User: The target is acetolactate synthase from Massilia, possibly a single domain of it.

Target sequence: MNDPHLPLRFSVPKTATLDTLEAVLAIARRGGLHLAALELDSSAAHDTVFLKLRALEPDLLDLFMTRLHNVIEIIDICPLPEKVARMHVA

Starting nanobody, numbered sequentially along the chain: QVQLQESGGGLVQAGGSLRLSCAASGRTSGIISYGWFRQAPGKEREFVAAIGVYTGSTKYVDSVKGRFTISRDNSKNTVYLEMNSLKPEDTAVYYCGARLSPRGSVEDPDGMDYWGQGTQVTVSS

Folding the sequences together gives this model.
Amino acid sequence: MNDPHLPLRFSVPKTATLDTLEAVLAIARRGGLHLAALELDSSAAHDTVFLKLRALEPDLLDLFMTRLHNVIEIIDICPLPEKVARMHVA
Amino acid sequence: QVQLQESGGGLVQAGGSLRLSCAASGRTSGIISYGWFRQAPGKEREFVAAIGVYTGSTKYVDSVKGRFTISRDNSKNTVYLEMNSLKPEDTAVYYCGARLSPRGSVEDPDGMDYWGQGTQVTVSS
Repeated sequence: MNDPHLPLRFSVPKTATLDTLEAVLAIARRGGLHLAALELDSSAAHDTVFLKLRALEPDLLDLFMTRLHNVIEIIDICPLPEKVARMHVA
Repeated sequence: QVQLQESGGGLVQAGGSLRLSCAASGRTSGIISYGWFRQAPGKEREFVAAIGVYTGSTKYVDSVKGRFTISRDNSKNTVYLEMNSLKPEDTAVYYCGARLSPRGSVEDPDGMDYWGQGTQVTVSS
């Protein structure tokens, strides 16, 4: 398993969760990325999305992140270290 | 519309250390990776190290592995090259480069969209 991975989290208002997920997944698909994990946590005032993507090379993941910052409804985007990502897996 | 400003070069004895900085300004939001390259007199510009902006993925030329460390301060748009155990063959002008797209490997100087002006590193014995 030598393909690079990018775990990240982002927050969205609950009114925009489905539209935002659709947009984010479309960006990933068009960028040639593969979905390794996806989790939604609705316990807080905003929805938190944990997303792990895989790509053939790190450049594609870095390009994805530049595009992700253009999604209007996303409040907060954070690449995750591996141990922080484990804290959010139920 | 990206400006890159290198600093931190100088004269150092073999075995010594230097830390180079590359401050990025302007429209930096599209940059996917930064690289350090070097050029000795009469030679082609060669790859030294690269770092991905969001992944933090690093790559080094073999001759500097274990001696040089590339890093980035996200809050300052600044890329660093920590150079330790310097050798006379490390003498060169060091250039910072930035890429907007994955149109080649991070090692390819032709893939850089922007360059800094360079900073001289001289390692004496």

Advisor: Every structure and binding outcome here comes from computation rather than experiment.

User: Can you help me understand how G30Q affects recognition of the target?

Advisor: Predicted recognition is essentially the same. Gly30, in the binder's CDR1, only grazes the target's Thr66, and the longer glutamine does no more. The starting sequence remains the template.

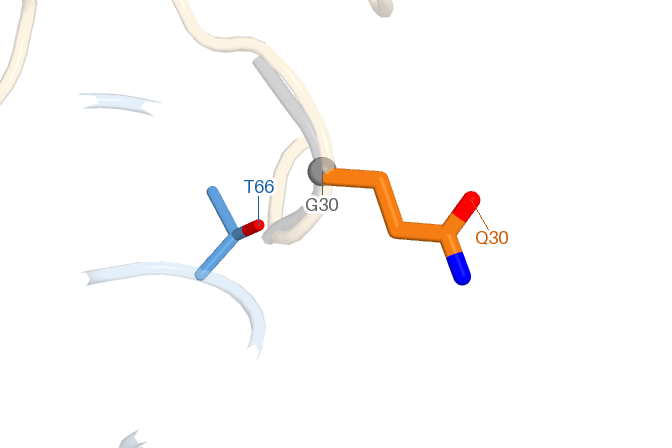
G30Q beside the target's Thr66, with the old side chain gray, the new one orange and target residues blue. In every panel, a dashed line is a polar contact in that particular model; the text counts only contacts that most of the models share.

User: Does G30Q+I31T+S57Y sacrifice binding strength?

Advisor: No, predicted strength improves, and this design becomes the template. In CDR2, Ser57 rested against the target's Pro58; the larger tyrosine also reaches Pro4 and hydrogen-bonds to the His5 backbone. The binder's Val53 gains a backbone hydrogen bond to target Asp62, while its Tyr54 leaves target Thr66, which positions 30 and 31 still only brush. Tyrosine's reach plausibly helps, though the changes share the credit.

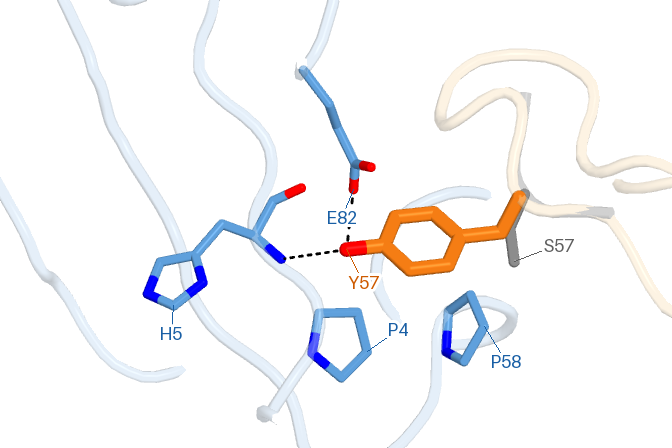
S57Y with the target's Pro4, His5, Pro58 and Glu82.

User: Is it correct to say that T55S outperforms the template?

Advisor: No, predicted performance is on par, so the template stays. The binder's Thr55 hydrogen-bonds to target Asp62 through both backbone and side chain. Serine keeps those bonds but loses the packing against Leu61 and Asp62, suggesting that threonine's methyl group is dispensable.

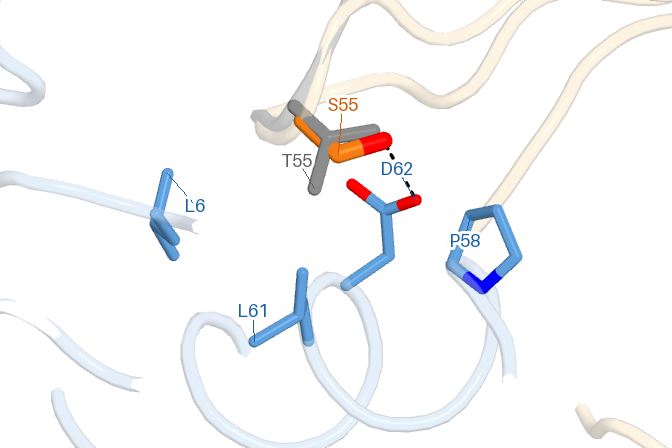
T55S among the target's Leu6, Pro58, Leu61 and Asp62.

User: What's the verdict on I32P+Y54P+R99K?

Advisor: Unfavorable: predicted binding is far weaker. In the template, Ile32 lies against the target's Asp59, Asp62 and Leu63. Tyr54 covers Asp62, Met65 and His69, with a backbone hydrogen bond to Asp62, and CDR3's Arg99 forms a salt bridge with Asp59. The variant has no reliable modelled placement. Proline lacks a backbone NH and can distort loops, but no single change can be blamed.

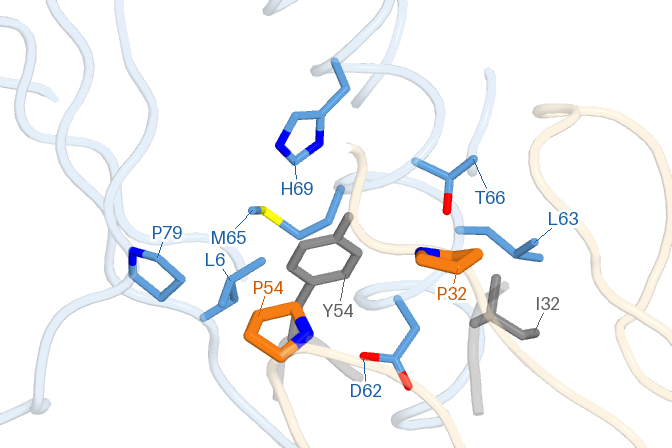
Y54P and I32P near the target's Asp62, Leu63, Met65, Thr66 and His69.

User: What does R99N+G104R do to affinity?

Advisor: It sharply lowers predicted affinity. The short, neutral Asn99 loses the salt bridge to target Asp59. The binder's Gly104 only skimmed Asp59, and arginine there finds no stable contact, so relocating the charge does not seem to compensate. The binder's Ile32 also loses Asp59, and its Tyr57 loses target Pro4 and His5.

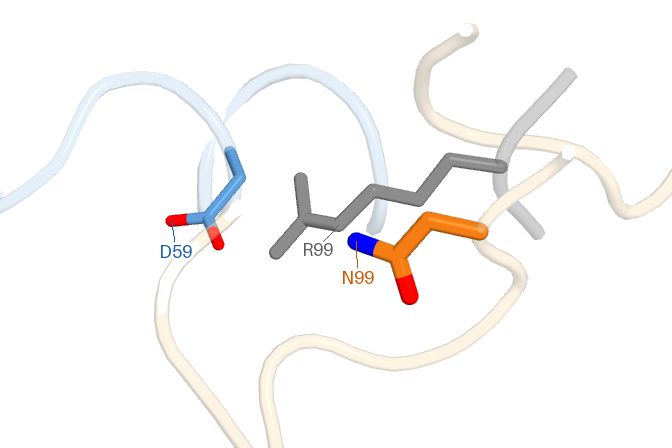
R99N with the target's Asp59.

User: How does V53N affect recognition?

Advisor: Predicted recognition improves, making this the new template. Position 53 itself gives up its backbone hydrogen bond to target Asp62 and hardly touches it. The gains lie in CDR1, where Ser29 settles against the target's His69 and Gln30 hydrogen-bonds to Asn70. Meanwhile, the binder's Ile32 loses target Asp59, and Tyr57 loses Pro4 and His5. The benefit is probably indirect, through how the loops sit.

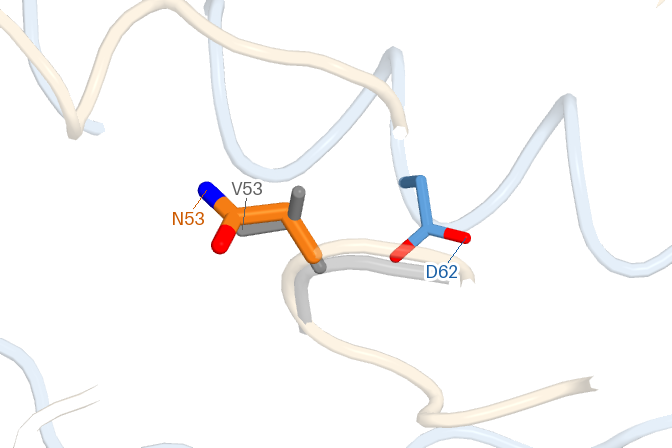
V53N next to the target's Asp62.

User: Does T55S+L100R give up binding strength?

Advisor: No, predicted strength is preserved, and the template stays. Ser55 again keeps the hydrogen bonds to target Asp62 while shedding packing. CDR3 position 100 makes no lasting contact as leucine or arginine. Other contacts trade off: the binder's Gln30 swaps target Asn70 for the Thr66 backbone, and its Tyr54 gains Pro79 but loses Asp62 packing and a hydrogen bond to His69.

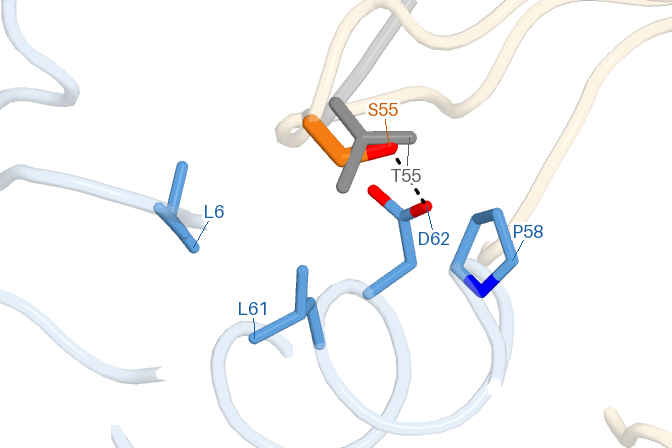
T55S with the target's Leu6, Pro58, Leu61 and Asp62.

User: Would I be correct that R99Q outperforms the template?

Advisor: No, it is predicted to underperform. Glutamine is long and polar but uncharged, and the salt bridge to target Asp59 disappears with no stable contact in its place. The binder's Tyr57 regains target Pro4, which is not enough. As a lone change, this points directly to the value of Arg99.

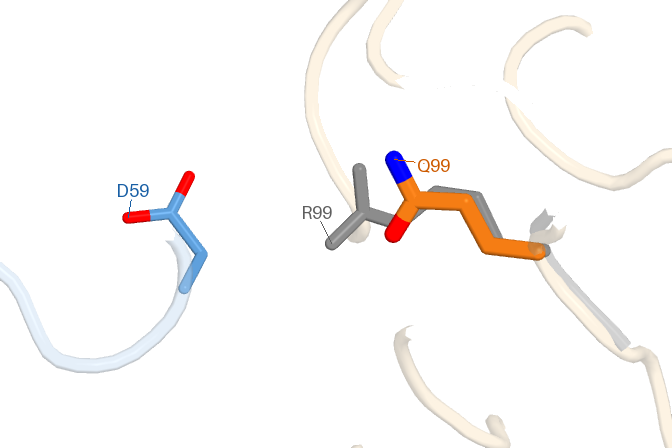
R99Q beside the target's Asp59.

User: What's the binding verdict on G52S+R99S?

Advisor: Unfavorable: much weaker predicted binding, with no trustworthy docked arrangement. Serine at 99 cannot supply the charge that paired with target Asp59. Gly52, in CDR2, lightly touched target Asp62, and a side chain there might crowd the loop, but its effect cannot be separated out.

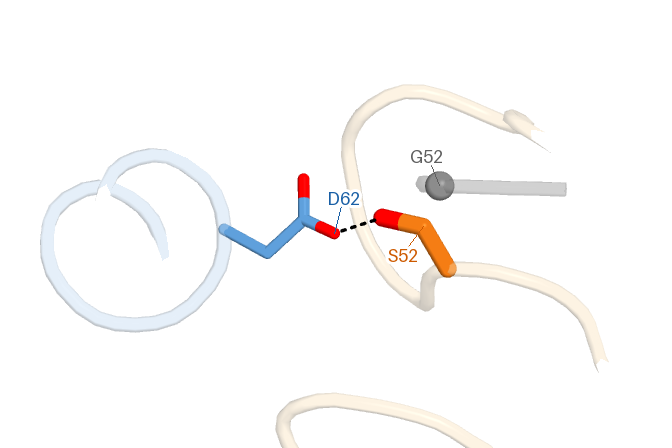
G52S near the target's Asp62.

User: What does N53H+T55V do to affinity?

Advisor: It lowers predicted affinity, and the binder shifts on the target. Val55 packs against the target's Leu6, Leu61 and Asp62 but has no hydroxyl for the side-chain hydrogen bond to Asp62. His53 gains a backbone bond to Asp62, while the binder's Ser29 and Gln30 lose target His69 and Asn70. Since serine is tolerated at 55, the missing hydroxyl is a plausible cause, though losing Asn53 may matter too.

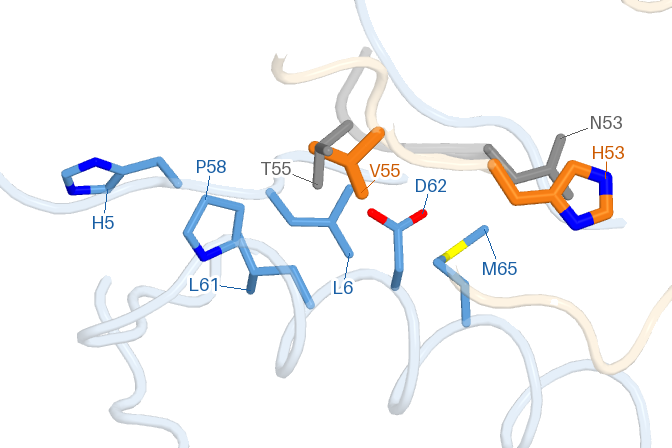
T55V and N53H with the target's Leu6, Pro58, Leu61 and Asp62.

User: Can you explain the effect of S29D+Y57I+R99Y on recognition?

Advisor: Predicted recognition suffers greatly. Tyr99 only grazes target Asp59, where arginine made a salt bridge. Asp29 trades serine's packing on target His69 for glancing contact with it and Thr66, while Ile57 rests on target Pro58 as tyrosine did. The lost salt bridge probably contributes, though the other changes may add to the damage.

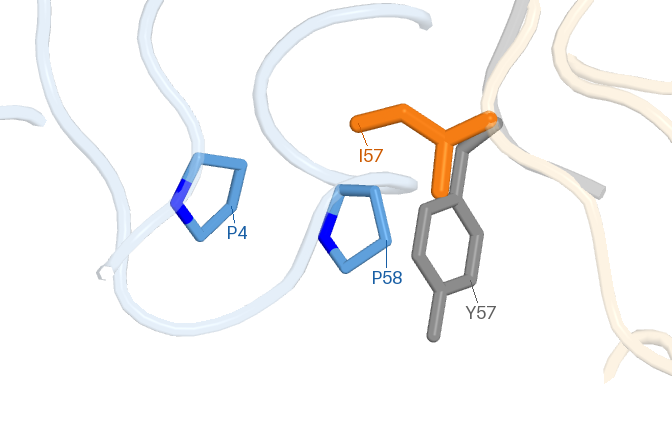
Y57I with the target's Pro4 and Pro58.

User: Does S29K+N53G sacrifice binding strength?

Advisor: Yes, predicted strength drops. Lys29 lies against target His69 much as serine did, and Gly53 gains a backbone hydrogen bond to target Asp62. However, the binder's Gln30 loses its bond to Asn70 and its Tyr54 stops packing on Asp62. Both losses also accompanied His53, hinting that asparagine supports the loop arrangement, although neither design isolates it.

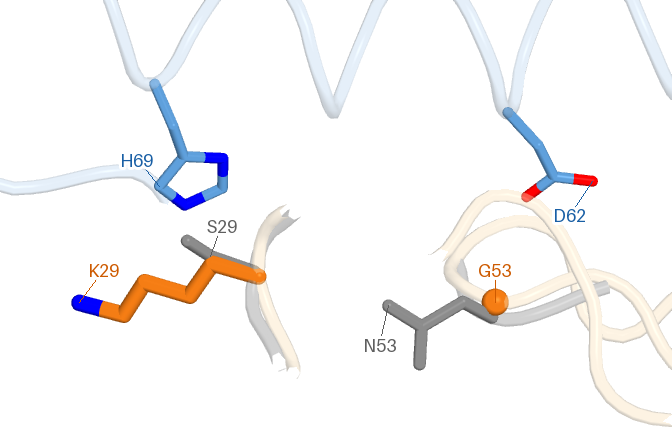
S29K and N53G with the target's Asp62 and His69.

User: Is it fair to say that T55S+G104N outperforms the template?

Advisor: No, the two are predicted to be on par, so neither change is kept. Ser55 retains its hydrogen bonds to target Asp62, and position 104 has no stable contact before or after. The binder's Tyr57 regains target Pro4 and His5, and its Pro102 gains Asp59, apparently offsetting Gln30's lost bond to Asn70 and reduced packing by Tyr54 and position 55.

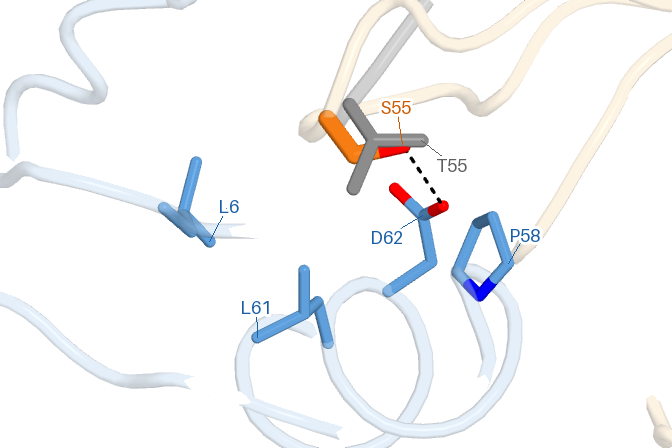
T55S alongside the target's Leu6, Pro58, Leu61 and Asp62.

User: What's the verdict on L100R+G104N?

Advisor: Favorable: predicted binding is stronger, and this becomes the template. Arg100 just brushes target Leu63, where leucine made no lasting contact, and Asn104 still has none. The binder's Gln30 adds a hydrogen bond to the target's Thr66 backbone, and its Pro102 packs against Asp59. Each change gave no gain when paired with T55S, and their own contacts do not explain this result.

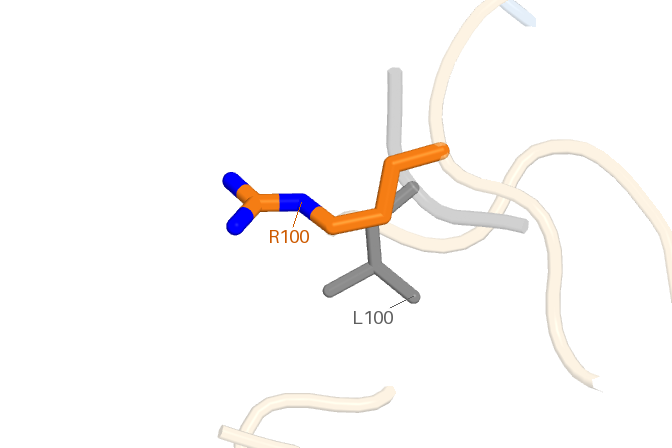
L100R, with no target residue close enough to be drawn.

User: What does Y54I+R99Y do to affinity?

Advisor: It lowers predicted affinity steeply, leaving no dependable model of the complex. The template's Tyr54 spreads across the target's Asp62, Met65, Thr66 and His69, and hydrogen-bonds to His69. Isoleucine has neither the ring nor the hydroxyl, and Tyr99 lacks the charge for target Asp59, so two likely anchors go together.

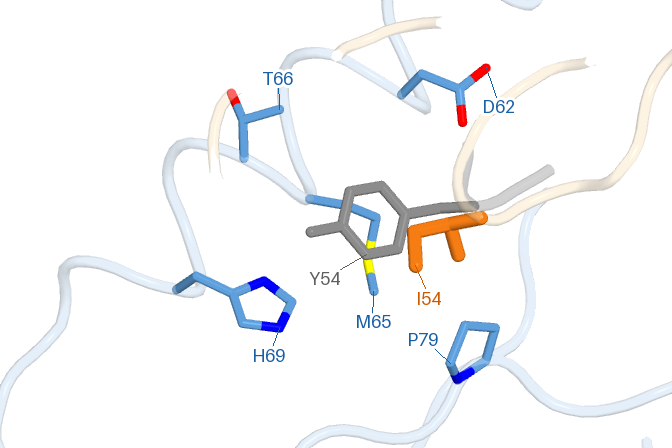
Y54I, laid onto the earlier design's pose, with the target's Asp62, Met65, Thr66, His69 and Pro79.

User: And how does Y54A affect recognition?

Advisor: Predicted recognition suffers severely. Ala54 keeps the backbone hydrogen bond to target Asp62 and still touches Met65, but loses the packing on Asp62, Thr66 and His69 and the bond to His69. The binder's Pro102 also leaves target Asp59. With only one residue changed, the tyrosine side chain appears central to the interface.

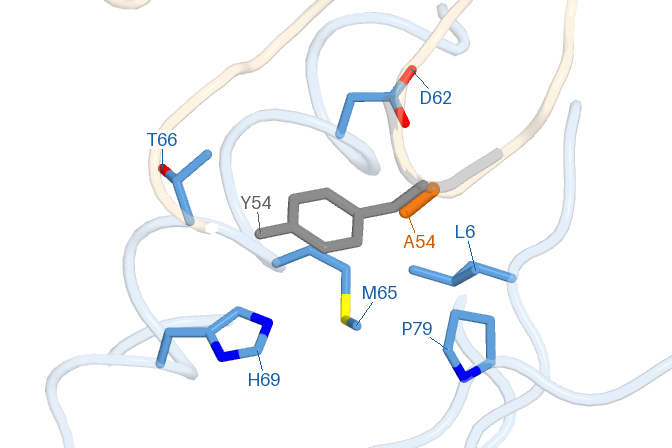
Y54A with the target's Asp62, Met65, Thr66 and His69.

User: Which design is best overall, and what does this target want from a binder?

Advisor: The best carries G30Q+I31T+V53N+S57Y+L100R+G104N. It is predicted to bind far better than the start, with a confidently modelled interface.

Final sequence: QVQLQESGGGLVQAGGSLRLSCAASGRTSQTISYGWFRQAPGKEREFVAAIGNYTGYTKYVDSVKGRFTISRDNSKNTVYLEMNSLKPEDTAVYYCGARRSPRNSVEDPDGMDYWGQGTQVTVSS

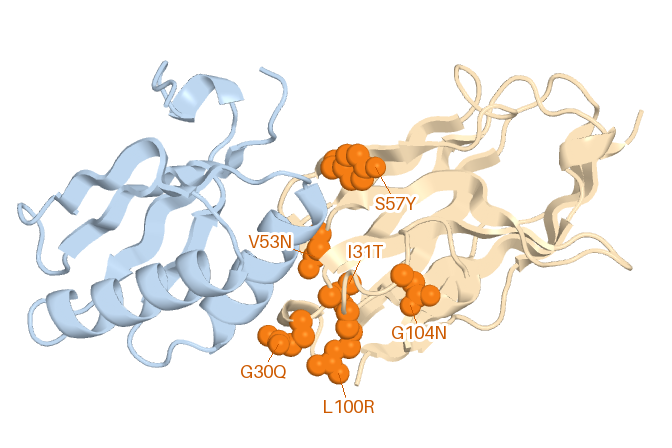
The whole final complex, with the target pale blue, the binder pale orange and side chains that differ from the start as orange spheres.

The predictions favor a binder that grips the target's helical surface from Pro58 to Asn70. Two binder residues have the clearest support: Tyr54, whose ring and hydroxyl engage the stretch from Asp62 to His69, and Arg99, whose positive charge pairs with Asp59. They also favor a small hydroxyl side chain at binder position 55, threonine or serine, facing target Asp62, and asparagine at 53, probably for its effect on the loops.

Around that core, the binder's Gln30 hydrogen-bonds to target Thr66 and Asn70, Ser29 meets His69, Tyr57 rests on Pro58, and Ile32 and Pro102 offer nonpolar surface to Leu63. Arg100 and Asn104 are favored as a pair, for unclear reasons. The predictions argue against shrinking Tyr54 or replacing Arg99 with a neutral residue and, less certainly, against prolines at 32 and 54 or removing the hydroxyl at 55.